The target is a 2Fe-2S ferredoxin from Myxococcota.

Target sequence: MAIVRFKGYGETEVPVGSSILQAAQKIDAPEGYACGGVCACSTCHVYVTKGAELLRGQEEDEEDILDKAFDVRHNSRLGCQSTIEKDGEIEVEITRESLEAFENEHPEHRGKYTKRPVPNAESR

Starting nanobody, numbered sequentially along the chain: EVQLVESGGGVVQPGGSLRLSCAASGFTLSKKPMYWYRQAAGIERELIASILRNGVPWYVDSVKGRFTISRDNSENTMYLQMNSLRAEDTGLYYCAKLVSKKYRFPPYPGTEFYWGQGTLVTVSS

A model of the two together, with the target as the first chain:
């Protein structure tokens, strides 16, 4: 079992072989998945801040998608491709790109995860 | 055949600058993550800088703000600009390319690299 902590959204324990995206979905953390987790888009883009060594290495198809992601860093991963290979603690930060994609895919969650101004009550 | 050739090392006073070059052949440098390591006498090689395929750099804290990694894709060459050099920067500097097609960061013990022969940097008064 590995612990996956999503900064600002909670943590969960998942078995080895789980992806970071699967861990996010378990606790309803707002990681996007517009392509359904098949490595065809960057909306599951996260930063791995702890435990990167517990994850499988990036393959070329993940690198190709990340070349087009926003605000890529050395610790950027696609959550759907970040399969946990070892027990331990993993900490991730959901990127702005991923949060925005999640909110677009799930409008019922809009505003739960961002600090946007609420509509003025006077406007209806 | 993958080959990496470092150059630009030398003797410099503290506070000085050097620019290292890593000329690559046998692959396209801009299509791979690339690395700079250094090795002081009696210790293990230390990763000090790397650059992603898309040009995003990384630096170890001890060189951040002083060293700049870059590349010239038309020359298939990577550079390390070293400013504000200190005595602890003395060592043999290597560029490196992963043997594996899988990218890993940070590279773990046992990670296999193609290495250059190294270029010596000596910082002394």
């Amino acid at each position: 079992m590995a612990i996956v902590r999503f900064k600002g959204y909670g943590e969960t324990e998942v078995p080895v072989g789980s992806s970071i995206l699967q861990a996010a979905q378990k606790i309803d953390a707002p990681e996007g998945y517009a392509c359904g987790g098949v490595c065809a888009c960057s909306t599951c883009h996260v930063y791995v801040t702890k435990g990167a060594e517990l994850l499988r290495g990036q393959e070329e198809d993940e690198e190709d998608i990340l070349d087009k992601a926003f605000d890529v860093r050395h610790n950027s991963r696609l959550g759907c491709q970040s399969t946990i290979e070892k027990d331990g603690e993993i900490e991730v930060e959901i990127t702005r790109e991923s949060l925005e994609a999640f909110e677009n895919e799930h409008p019922e969650h809009r505003g739960k995860y961002t600090k946007r101004p609420v509509p003025n009550a006077e406007s209806r | 055949e993958v080959q990496l050739v470092e150059s630009g090392g030398g003797v410099v006073q503290p506070g000085g600058s050097l620019r290292l070059s890593c000329a690559a052949s046998g692959f396209t440098l801009s299509k791979k993550p690339m690395y700079w390591y250094r090795q002081a006498a009696g210790i293990e090689r230390e990763l000090i800088a790397s650059i992603l395929r898309n040009g995003v750099p990384w630096y170890v804290d001890s060189v951040k703000g002083r060293f700049t990694i870059s590349r010239d894709n038309s020359e298939n060459t990577m550079y390390l600009q070293m400013n504000s050099l200190r005595a602890e920067d003395t060592g043999l500097y290597y560029c490196a390319k992963l043997v594996s097609k899988k990218y890993r960061f940070p590279p773990y013990p046992g990670t296999e690299f193609y290495w250059g022969q190294g270029t010596l940097v000596t910082v002394s008064s």

The structures and the effects on binding are all computed rather than measured, so they may be mistaken.

The first candidate makes two swaps in the nanobody, N54I in CDR2 and K102R in CDR3, and is predicted to strengthen binding over the start. N54 only grazes the target's L66, D67 and V72, whereas isoleucine rests against D67 and V72. At 102, arginine keeps lysine's packing and salt bridge with target E59, though it comes near the like-charged target R56. Better packing at 54 is a plausible cause, but the effects cannot be separated. This becomes the reference, the best design so far, on which swaps are made and judged.

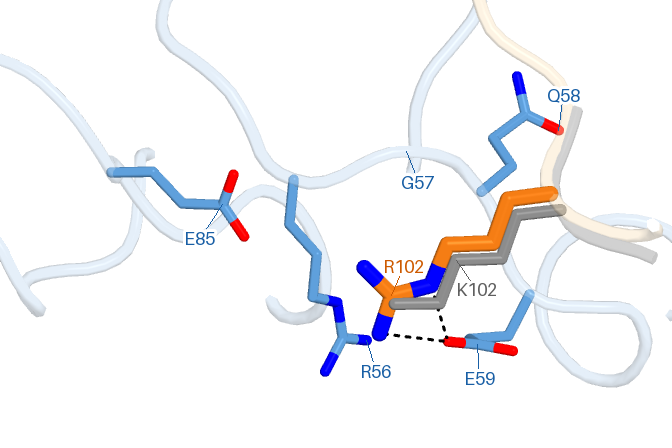
K102R near target R56, E59 and E85, with the old side chain gray, the new one orange and target residues blue. Throughout, dashed lines are the polar contacts of just the one model drawn; the text counts only contacts that most of the models share.

R53H, in CDR2, is predicted to weaken binding. The reference arginine lies along an acidic target helix, forming salt bridges with E63, D64 and D67 and a hydrogen bond to the E63 backbone. The histidine variant has no reliable modelled placement, but a shorter, mostly neutral side chain probably serves these carboxylates poorly.

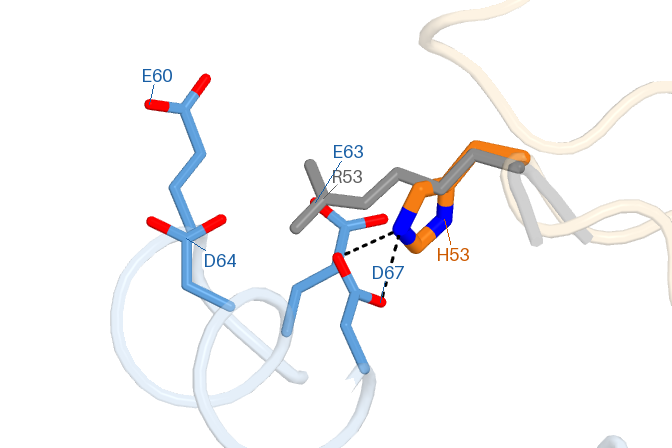
R53H beside target E60, E63, D64 and D67.

With S50R, also in CDR2, predicted binding weakens sharply. The small serine hydrogen-bonds to target H74. The variant cannot be positioned with confidence, so it is only an inference that arginine is too bulky for this spot.

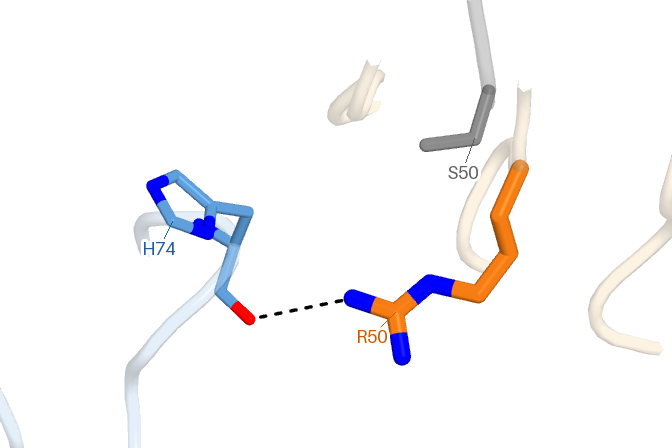
S50R beside target H74.

Pairing I51T in CDR2 with R104F in CDR3 is predicted to weaken binding greatly. In the reference, I51 just brushes target H74, and R104 hydrogen-bonds to the backbone of target L55. A phenyl ring cannot donate such a bond, and threonine might disturb the support beneath CDR2, but without a trustworthy complex neither swap can be singled out.

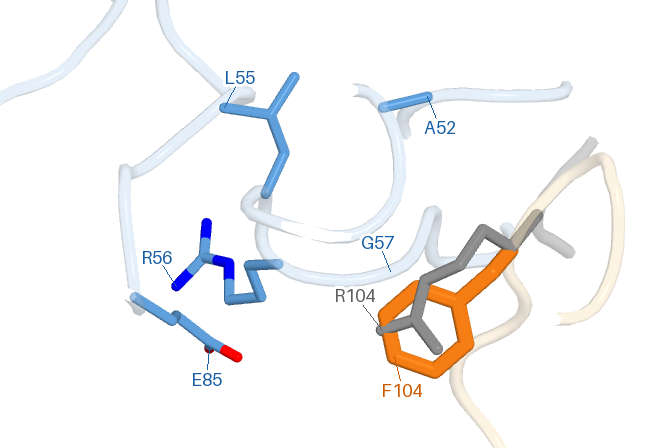
R104F among target A52, L55, G57 and E85.

The next candidate combines V56N in CDR2 with Y103T in CDR3, and binding is expected to be much weaker. V56 sits at the fringe of target V72 and H74, while Y103 lies against target Q58 and pairs with it backbone to backbone. Threonine could in principle keep that bond, though with less surface for packing. No dependable structure shows which swap matters.

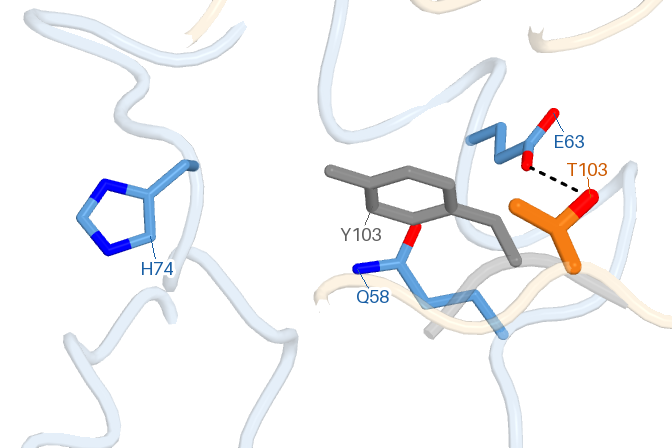
Y103T with target Q58, E63 and H74.

The adjacent CDR2 swaps V56Y and P57T are predicted to weaken binding severely, and they leave the placement uncertain. Both original residues make only glancing contact around target H74, so lost contacts explain little. Added bulk or the removal of proline's restraint may reshape the loop.

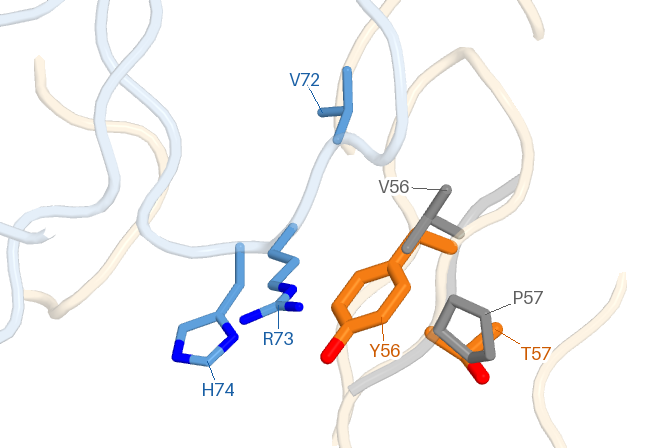
V56Y and P57T near target V72, R73 and H74.

R53Q weakens predicted binding. Glutamine still lies against target E63 and D67 and hydrogen-bonds to them, but the salt bridges to the helix are gone. Elsewhere, binder R104 gains packing against target G57 and a salt bridge to E85, without making up the difference. Taken with the histidine result, this suggests that positive charge matters at 53.

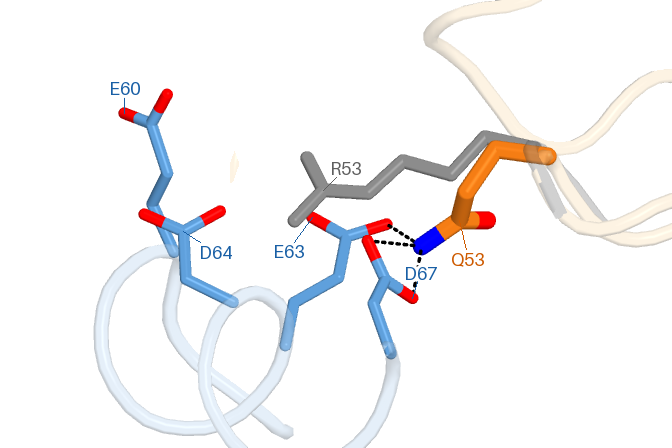
R53Q beside target E60, E63, D64 and D67.

For L52H in CDR2, the prediction is a large loss of binding. Leucine presses against the ring of target H74, and a more polar, rigid imidazole may be a poor substitute for that nonpolar surface. The variant's own contacts are too uncertain to read.

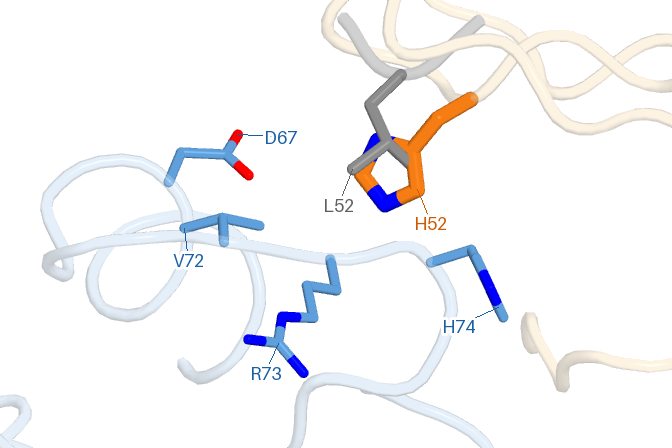
L52H with target D67, V72, R73 and H74.

Y103R is predicted to strengthen binding. Arginine gives up tyrosine's packing against target Q58 but preserves the backbone pairing, and adds hydrogen bonds to Q58 and the backbone of target H74. Its neighbour R104 also picks up contact with target G57 and a salt bridge to E85. A long hydrogen-bond donor seems well suited to spanning these two target loops. The candidate becomes the reference.

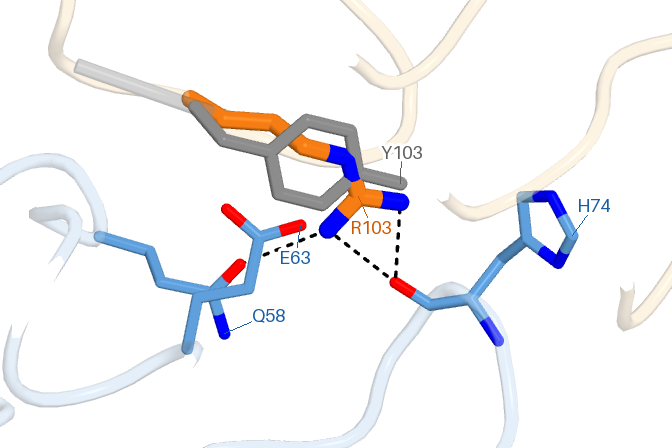
Y103R with target Q58, E63 and H74.

Making R103Y and R104L together is predicted to weaken binding considerably. The restored tyrosine packs against target Q58 and bonds to the backbones of Q58 and H74, but lacks arginine's additional bond to Q58. Leucine stays against target G57 while losing the L55 hydrogen bond and E85 salt bridge. Undoing the previous gain probably costs something, and leucine's share is not isolated.

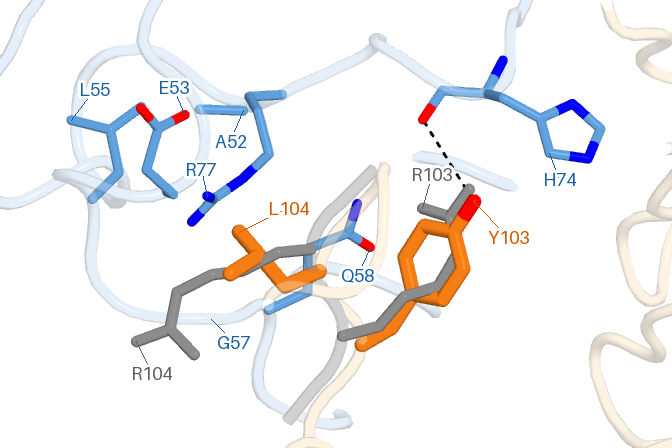
R104L and R103Y among target A52, L55, G57, Q58 and H74.

On its own, R104I strengthens predicted binding. Isoleucine also gives up the polar links to target L55 and E85, but it nestles against target A52 as well as G57, something leucine did not do in the previous candidate. A close nonpolar fit to these small residues apparently outweighs an ion pair that must compete with water. I104 is carried forward in the new reference.

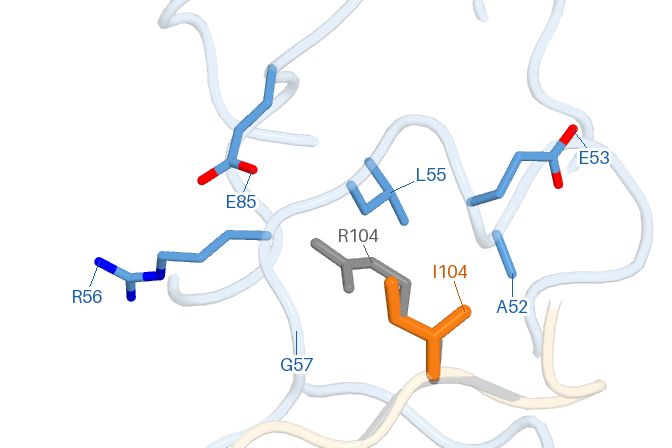
R104I among target A52, L55, G57 and E85.

When R103N is combined with I104V, binding is predicted to weaken markedly. Asparagine retains only the backbone pairing with target Q58, and valine touches target A52 but no longer G57. Both side chains are shorter and both lose contacts, so this candidate alone cannot apportion the loss.

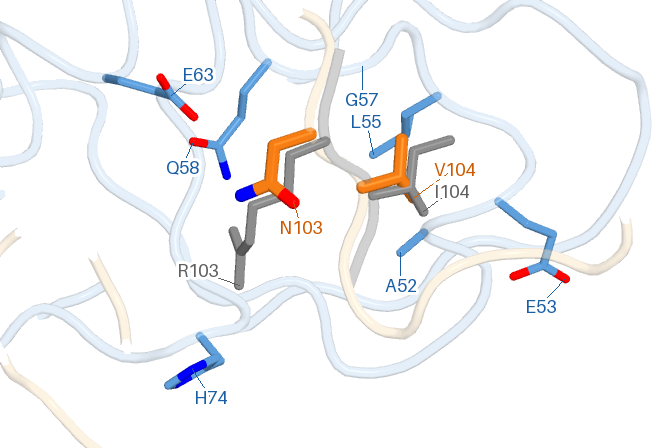
R103N and I104V among target A52, G57, Q58 and H74.

R103N alone is also predicted to weaken binding greatly, so the valine is not needed for a large drop. The backbone pairing survives, but the other hydrogen bonds to target Q58 and H74 disappear, and extra packing of binder R53 against target D67 does not compensate. Asparagine can donate hydrogen bonds, but it probably lacks the reach.

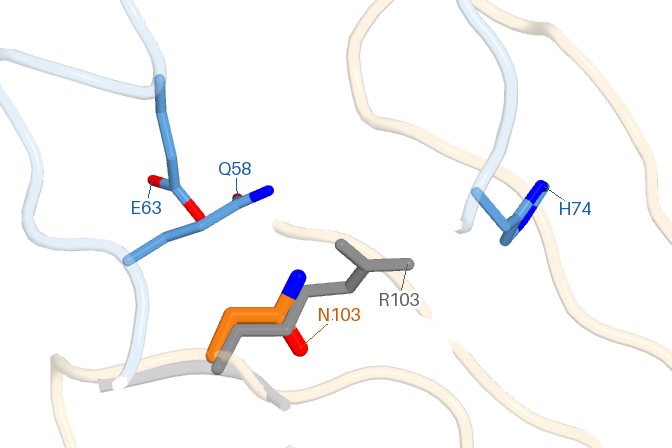
R103N with target Q58, E63 and H74.

In CDR1, P33T leaves predicted binding essentially unchanged. Either residue merely skims target E63. Elsewhere, binder S50 and R53 gain packing against target H74 and D67 respectively, while binder R102 loses a salt bridge that it makes to target E85 in the current reference. These shifts may offset one another, and the reference keeps its proline.

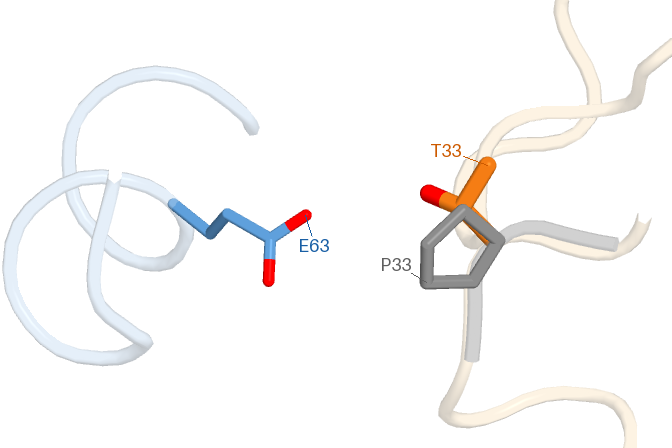
P33T beside target E63.

A candidate carrying S50D and R102E is predicted to bind far more weakly. Aspartate still hydrogen-bonds to target H74, but the bond from the binder backbone at 50 is lost. Glutamate at 102 stays against target G57 and E59, yet forfeits the salt bridges to E59 and E85 and puts negative charge next to E59. Repulsion is a likely contributor, although either swap could carry much of the cost.

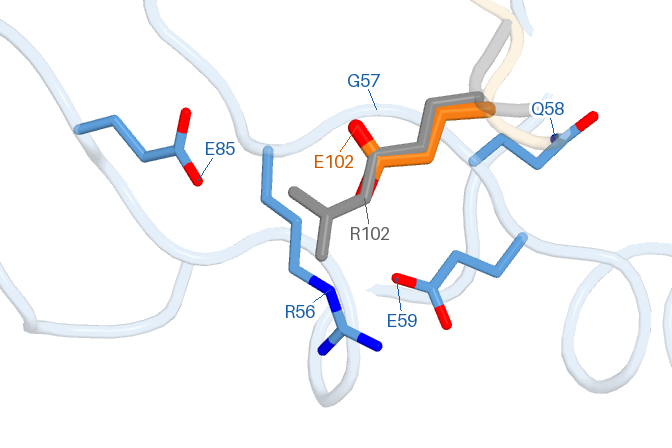
R102E near target R56, G57, E59 and E85.

L52Q is predicted to weaken binding substantially, and no convincing arrangement of the complex emerges. Glutamine, like histidine earlier, puts a polar group where leucine meets target H74. That both fare poorly suggests a need for nonpolar packing here.

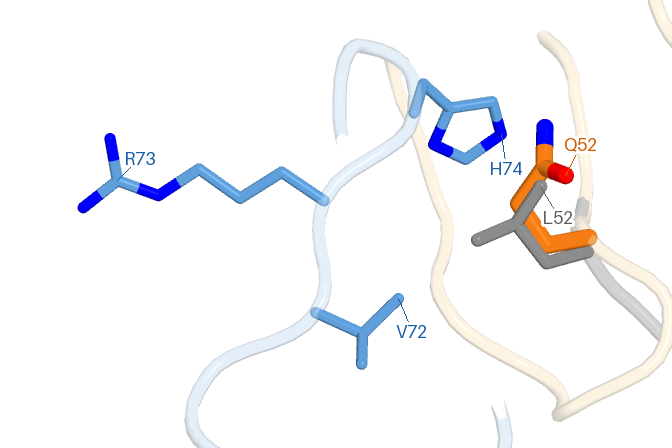
L52Q, laid onto the earlier design's pose, near target V72, R73 and H74.

The best design overall carries N54I, K102R, Y103R and R104I. It is predicted to bind much more strongly than the start, and its interface is modelled with moderate confidence.

Final sequence: EVQLVESGGGVVQPGGSLRLSCAASGFTLSKKPMYWYRQAAGIERELIASILRIGVPWYVDSVKGRFTISRDNSENTMYLQMNSLRAEDTGLYYCAKLVSKRRIFPPYPGTEFYWGQGTLVTVSS

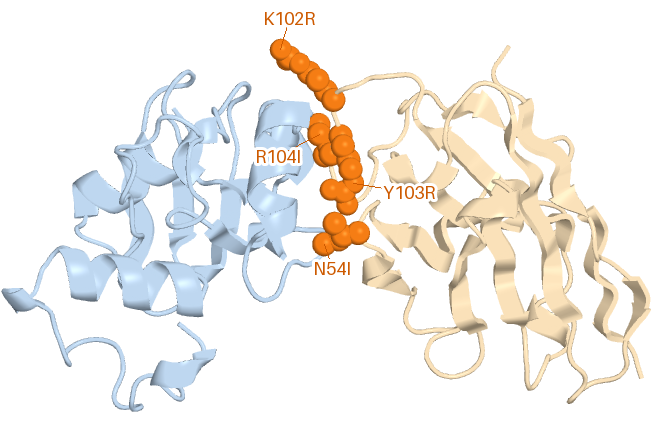
The whole final complex, with the target pale blue, the binder pale orange and side chains that differ from the start as orange spheres.

The predictions favor a binder that surrounds target H74 and meets the nearby acidic residues with positive charge. Around H74, that means a small hydrogen-bonding serine at binder position 50 and a nonpolar leucine at 52, alongside the aromatic W58 and F105, which are never varied. Arginine at 53 suits the target helix bearing E63, D64 and D67, with binder I54 packing next to it.

In CDR3, the favored pattern is a positive residue at 102 facing target E59 and E85, a long donor such as arginine at 103 reaching target Q58 and H74, and isoleucine at 104 against target A52 and G57. The evidence for I54 and R102 comes only from paired swaps. The predictions argue against arginine at 50, polar residues at 52, loss of charge at 53 and a short side chain at 103. Less directly, they also disfavor acidic residues at 50 and 102 and changes to the CDR2 positions 51, 56 and 57.